Reshaping a nanobody against a Bacillaceae LprI family protein

The target, a lysozyme inhibitor of the LprI family: MKEKYVKKINETKSEVEKLEATDSSTYALKKVEDDRWEIWDKLLNEIYGALKEQLSAEEMDQLKEEQRNWIKNRDERALEASLKYKGGTQEHLEYSAVSANITEERCYELVEDYMK

The starting binder, a nanobody of 125 residues: EVQLVESGGGLVQPGGSLRLSCAASGFTFSTSSLAWFRQAPGKEREGVSGIIIRLDLTYYADSVKGRFTISSDNAKNTVYLQMNSLRPEDTAVYYCARSRGQQLVSILASFYDYWGKGTLVTVSS

Numbering is sequential along each chain and follows no antibody scheme. Each effect reported here rests on an assessment of a predicted interface, so structures and outcomes alike are computed, not measured.

The site is helical. At the start, the binder's CDR2 lies against target residues N45, Y48, Q67, R68, I71, K72 and D75. CDR3 covers the target's acidic D34, D35, E38 and D41 and its aromatic W37, H92 and Y95. Each design is compared with its parent, the best binder up to that point.

1. The S110D variant shows far poorer predicted binding. In the parent, this CDR3 serine hydrogen-bonds to the target's H92. The variant docks differently, with the aspartate against the target's Y48, K64 and R68 and in a salt bridge to its K52. A carboxylate may be unwelcome in a loop that originally faces so many acids.

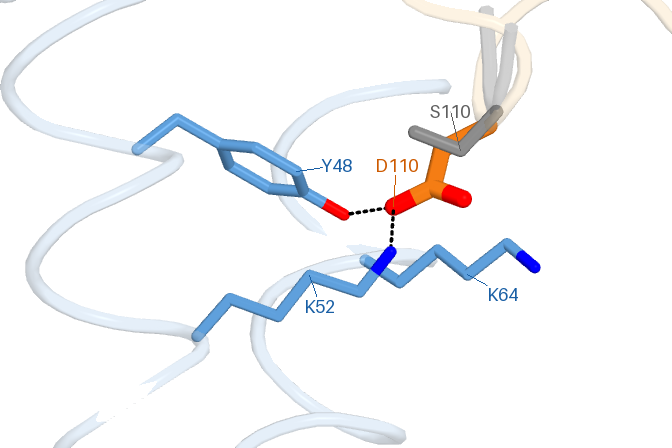
S110D with target Y48, K52 and K64, the old binder laid onto the new pose; in close-ups the old side chain is gray, the new one orange and target residues blue. Each close-up shows one of several predicted models, with close polar atoms joined by dashes; the discussion ignores those that don't recur across predictions.

2. If L57W and L104P are applied together, binding is expected to drop sharply. L57 in CDR2 rests on the target's R68, I71 and K72, and L104 in CDR3 on its W37. The variant cannot be placed reliably. Tryptophan may be too bulky, or proline may distort the loop, but the pair cannot tell us which.

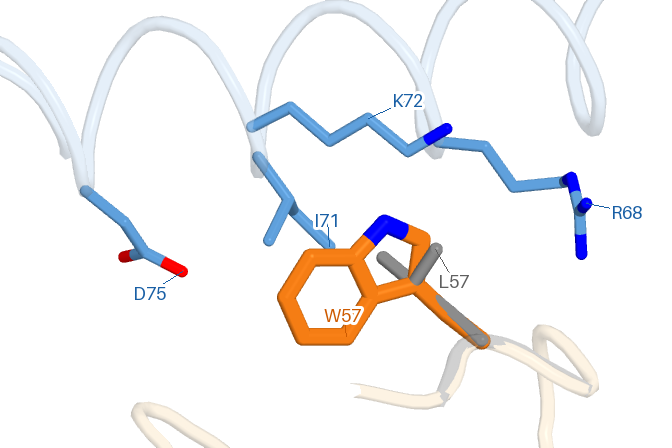
L57W, laid onto the parent's pose, with target R68, I71, K72 and D75.

3. R100N with L108Y appears, in the model, to impair binding severely. Both sit in CDR3, where R100 forms salt bridges to the target's D34, D35 and E38, and L108 lies against its H92. No convincing complex emerges. Neutral asparagine cannot replace those charge pairs, although the larger ring at 108 could also contribute.

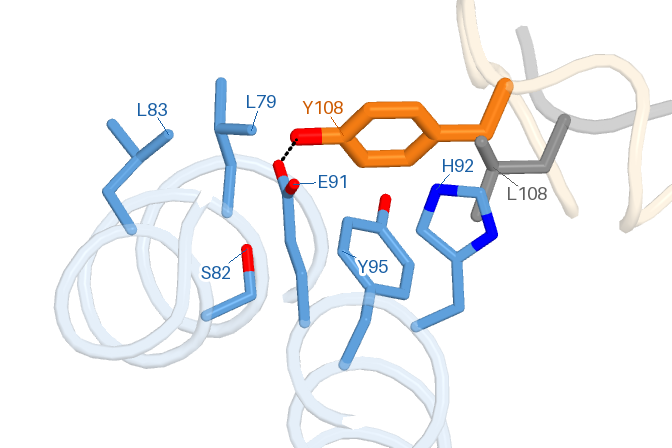
L108Y with target residues including E91, H92 and Y95.

4. Upon R100Q and L104A, the complex is predicted to form much less readily. Glutamine keeps some of arginine's reach but none of its charge, and alanine removes most of the side chain at 104. Both original residues lean on the target's W37, so the acids and the indole may lose partners together. The variant's position is too uncertain to read contacts from.

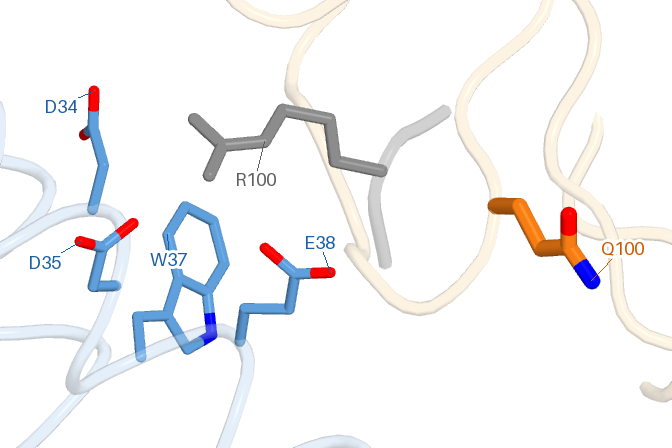
R100Q with target D34, D35, W37 and E38.

5. Between the parent and the V105F variant, the better predicted binder is plainly the parent. Valine and phenylalanine at this CDR3 position both only graze the target's D75 and Y95. The contacts do not explain the loss.

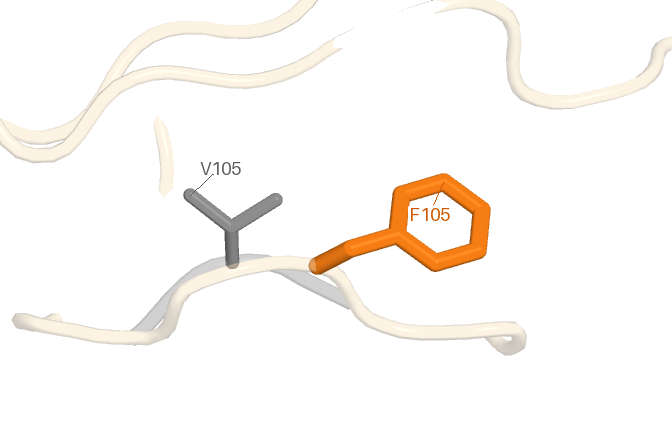
V105F, with no target residue close enough to be drawn.

6. The computed outcome of R100T with V105A is a large loss of binding, with no dependable docking. V105 makes little contact, whereas short, neutral threonine gives up R100's salt bridges to the target's acids. Every replacement of R100 has fared this way, which suggests the charge matters, though each came with a second substitution.

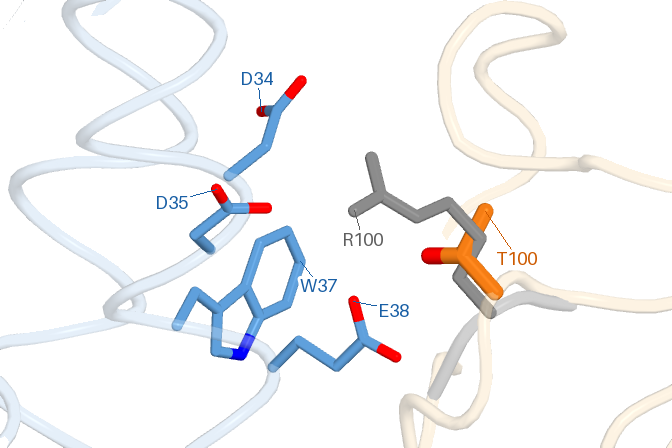
R100T with target D34, D35, W37 and E38.

7. The F111V variant shows essentially unchanged predicted binding. F111 in CDR3 sits among the target's W37, H92, Y95 and S96, and valine keeps only H92 and Y95. The binder's Q103 picks up W37 and a hydrogen bond to Y95, while its R54 and Y59 each lose a hydrogen bond. These shifts may roughly cancel, and the parent stays.

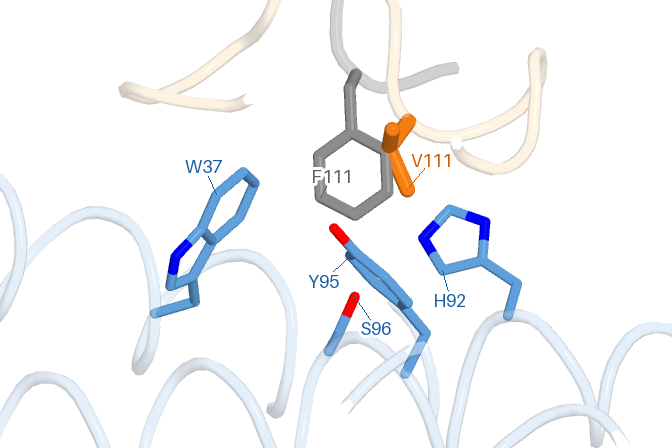
F111V with target W37, H92, Y95 and S96.

8. If L55D and G101N are introduced, binding is expected to fall steeply. L55 in CDR2 lies against the target's Y48 and Q67, with its backbone bonded to R68, while G101 in CDR3 only brushes W37 and D41. The model settles on no clear arrangement. Burying a carboxylate where leucine meets an aromatic ring is a plausible cost, but G101N is not tested alone.

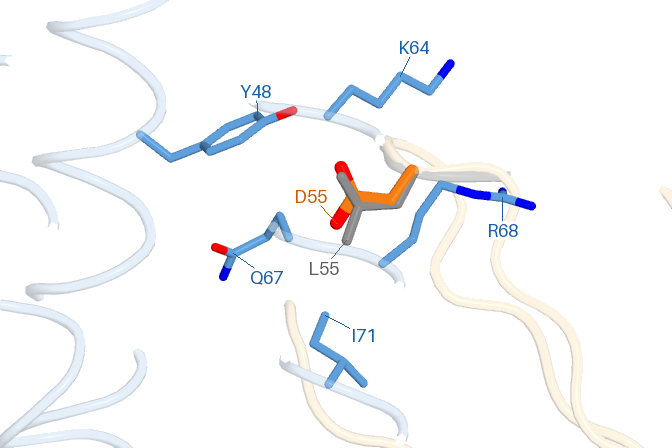
L55D, laid onto the parent's pose, with target Y48, Q67, R68 and I71.

9. L57R with G101A appears to weaken predicted binding greatly, leaving no trustworthy placement. Arginine would bring a positive charge to where leucine lies between the target's R68 and K72, so repulsion is a reasonable guess. The methyl added at 101 could matter too.

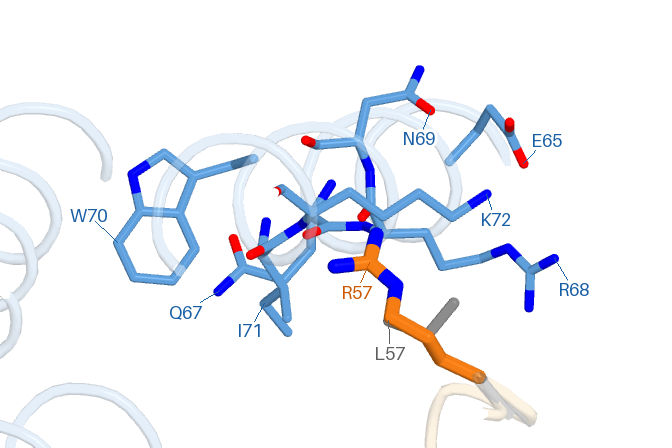
L57R, laid onto the parent's pose, with target residues including R68, I71 and K72.

10. Upon R54I, the modelled complex forms about as readily as before. This CDR2 arginine hydrogen-bonds to the side chain and backbone of the target's N45 and lies against Y48. Isoleucine scarcely reaches the surface, and the binder's Y59 and Q103 also lose hydrogen bonds, while its Q102 gains one to the target's R74. R54 therefore seems dispensable here, but nothing is gained and the parent stays.

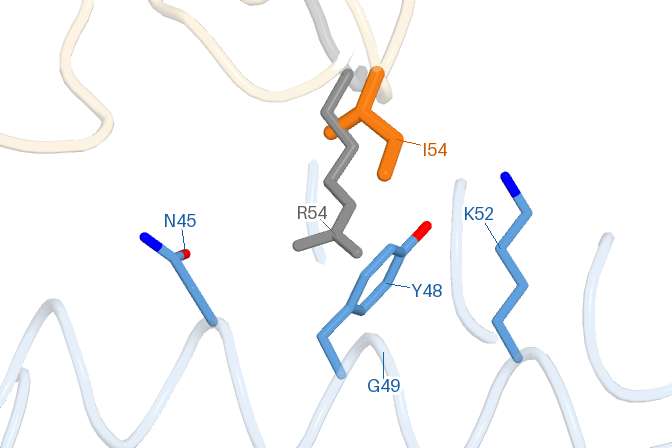
R54I with target N45, Y48, G49 and K52.

11. Of the parent and the variant carrying L57D and Q103K, the parent is predicted to bind far better. Q103 in CDR3 hydrogen-bonds to the target's N45 and Q67, and through its backbone to D41 and R74. The variant has no credible binding mode. Aspartate takes away L57's nonpolar surface against the target's I71, and lysine puts a charge in a snug site; either could be responsible.

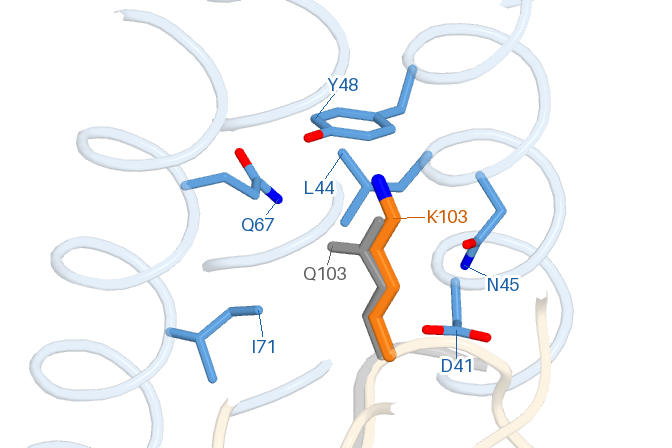
Q103K, laid onto the parent's pose, with target residues including D41, N45, Q67 and I71.

12. The outcome of G101V with Q103L is a clear gain in predicted binding, and this design becomes the parent. Valine rests on the target's W37, E38 and D41, a surface glycine hardly reached. Leucine gives up Q103's hydrogen bonds and moves against the target's Y95. The CDR3 backbone finds new bonds, from Q102 to the target's R74 and from L104 and V105 to its D75, while CDR2 loses some contacts. The benefit may come from new packing or the resettled loop, and belongs to the pair.

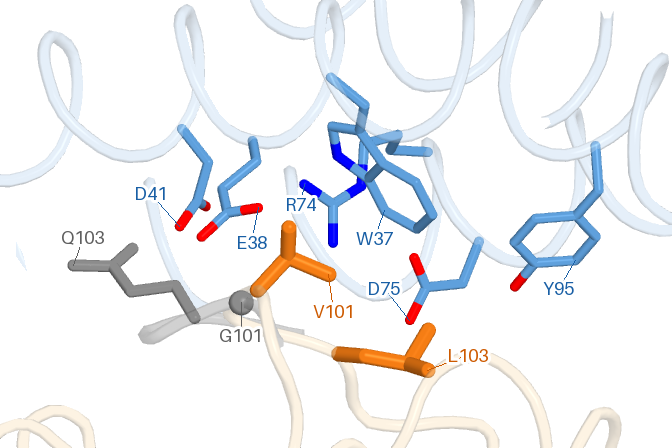
G101V and Q103L, the old binder laid onto the new pose, with target W37, E38, D41, R74, D75 and Y95.

13. The L57K and F111L variant shows much poorer computed binding and cannot be docked with confidence. Lysine would face the target's R68 and K72, and leucine removes the ring lying against its W37, H92 and Y95. Since valine was tolerated at 111 in the earlier parent, suspicion falls more on L57K, without proof.

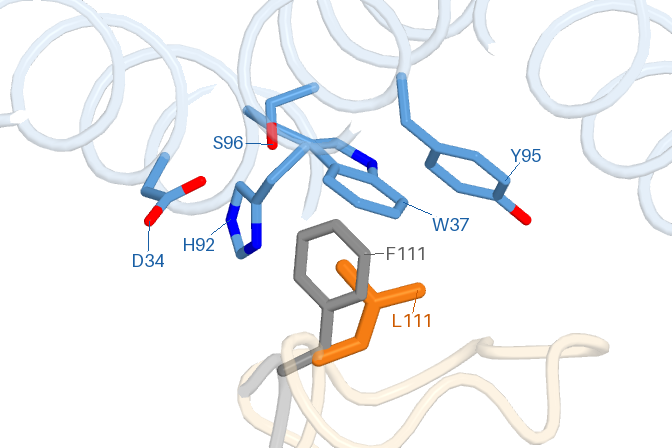
F111L, laid onto the parent's pose, with target residues including W37, H92 and Y95.

14. If F111Y is applied, binding is predicted to go up, and the substitution is carried forward. The ring keeps the target's W37, exchanges H92 and Y95 for D34, and gains a hydrogen bond to S96. Elsewhere the binder's L57 regains the target's I71, while L103, V105 and I107 each lose a contact. The added hydroxyl probably helps by anchoring the ring to a polar partner.

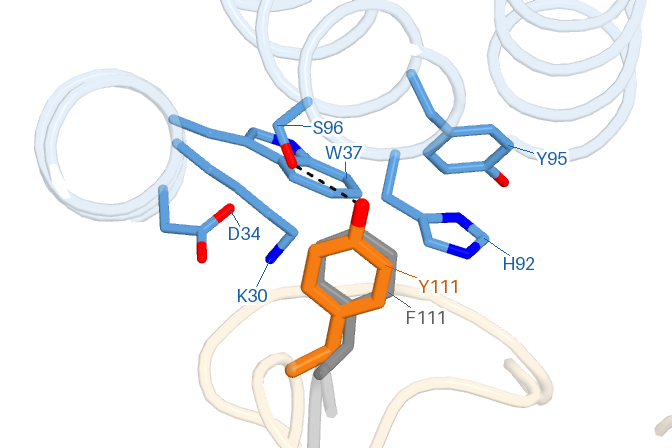
F111Y with target residues including D34, W37 and S96.

15. L103Y appears to have no real effect on predicted binding, so leucine stays. In this parent L103 makes only glancing contact. Tyrosine settles against the target's L44, N45 and I71, hydrogen-bonds to N45, and bonds through its backbone to D41 and R74. The binder's Q102 loses contacts with those last two residues, so this may be more an exchange than an addition.

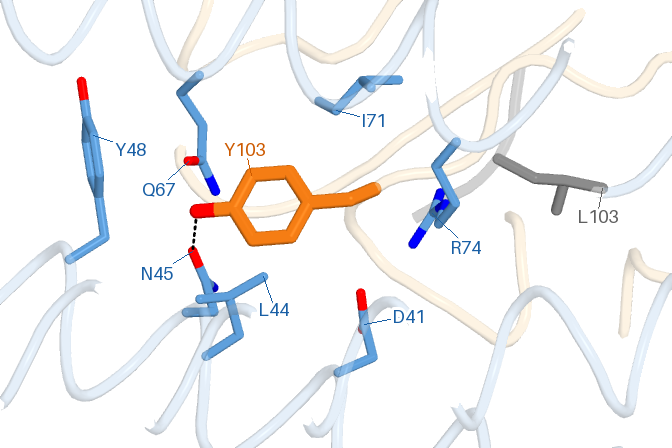
L103Y, the old binder laid onto the new pose, with target residues including D41, L44, N45, I71 and R74.

16. Upon V101H and L104S, the complex is predicted to form more readily, and both pass to the new parent. Histidine covers the same target residues as valine, W37, E38 and D41, and its polar ring may suit that aromatic and acidic surface better. Serine lies against W37, whereas L104 had come to skim only I71 and D75. The target's N45 gains hydrogen bonds from the binder's R54 and the backbone of T31 in CDR1. Neither substitution can be credited alone.

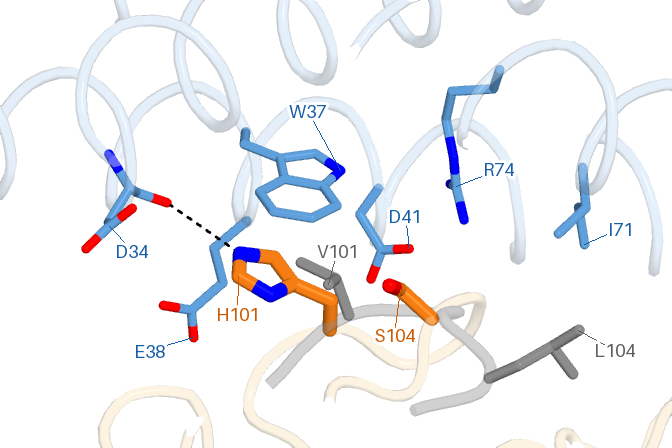
V101H and L104S with target residues including W37, E38, D41 and I71.

17. Of the parent and the variant with R54F and L103H, the stronger predicted binder is the parent, by a wide margin. Phenylalanine keeps the target's Y48 but loses the bonds to N45. Histidine retains L103's present contacts with the target's D41, L44, N45 and R74, and adds I71 and hydrogen bonds to N45 and Q67. Meanwhile the binder's T31 loses its bond and L55 comes away from the target's Y48 and I71. That loosening may be the cost, though R54I was neutral earlier and neither substitution is isolated.

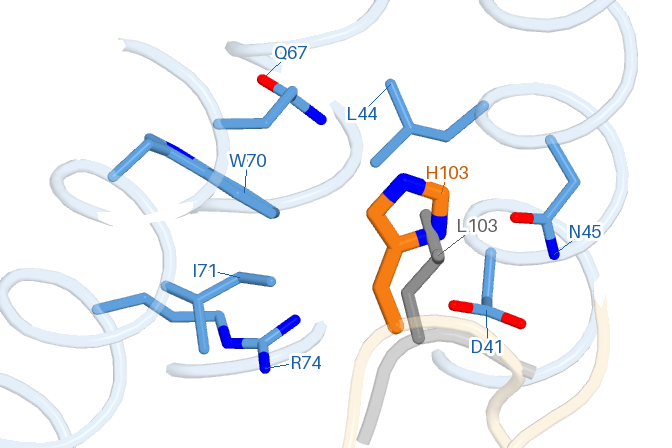
L103H with target residues including D41, L44, N45, Q67 and I71.

18. The modelled outcome of Y111T is a plain loss of binding. Threonine hardly reaches the target's W37 and loses the bond to S96, and the binder's L55 slips off the target's I71. With F111V neutral and F111Y favorable, the inference is that a hydroxyl helps here when a long side chain delivers it.

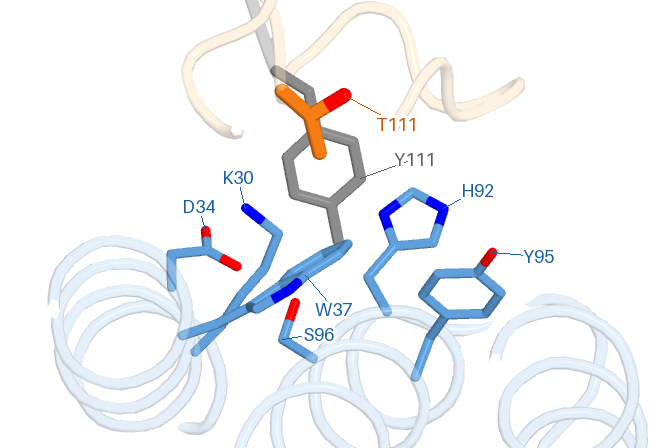
Y111T with target residues including W37, H92 and S96.

The best binder overall is design 16, which differs from the start by G101H, Q103L, L104S and F111Y. It is predicted to bind far better than the starting nanobody, with a confidently modelled interface.

Its sequence: EVQLVESGGGLVQPGGSLRLSCAASGFTFSTSSLAWFRQAPGKEREGVSGIIIRLDLTYYADSVKGRFTISSDNAKNTVYLQMNSLRPEDTAVYYCARSRHQLSVSILASYYDYWGKGTLVTVSS

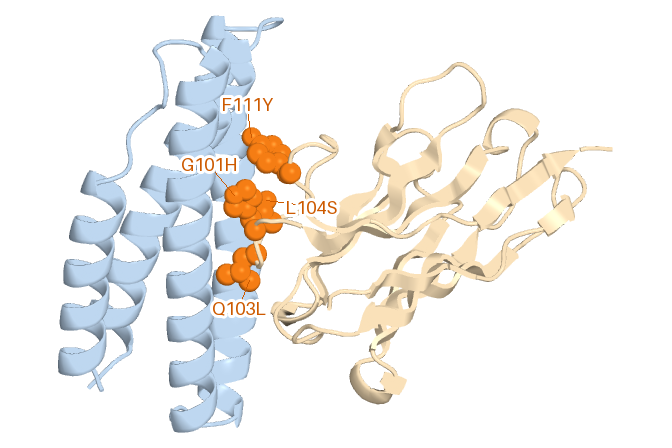
The whole final complex, with the target pale blue, the binder pale orange and the side chains that differ from the start as orange spheres.

For this target, the predictions favor a CDR3 that answers both the acids and W37. That means arginine at 100 for the target's D34, D35 and E38, histidine at 101 over its W37, E38 and D41, and serine at 104 against W37, the last two supported only as a pair. Tyrosine at 111, reaching from the target's W37 to S96, is the best-isolated gain. Position 103 accepts leucine or tyrosine, with its backbone bonded to the target's D41 and R74. In CDR2, the predictions favor keeping leucines at 55 and 57 along the target's Y48, R68 and I71, while R54 bonds to N45 but was replaceable early on.

They disfavor aspartate at 110, phenylalanine at 105 and threonine at 111. On the weaker evidence of paired substitutions, they also disfavor a neutral residue at 100, a charge at 55 or 57, tryptophan at 57, and R54F combined with L103H.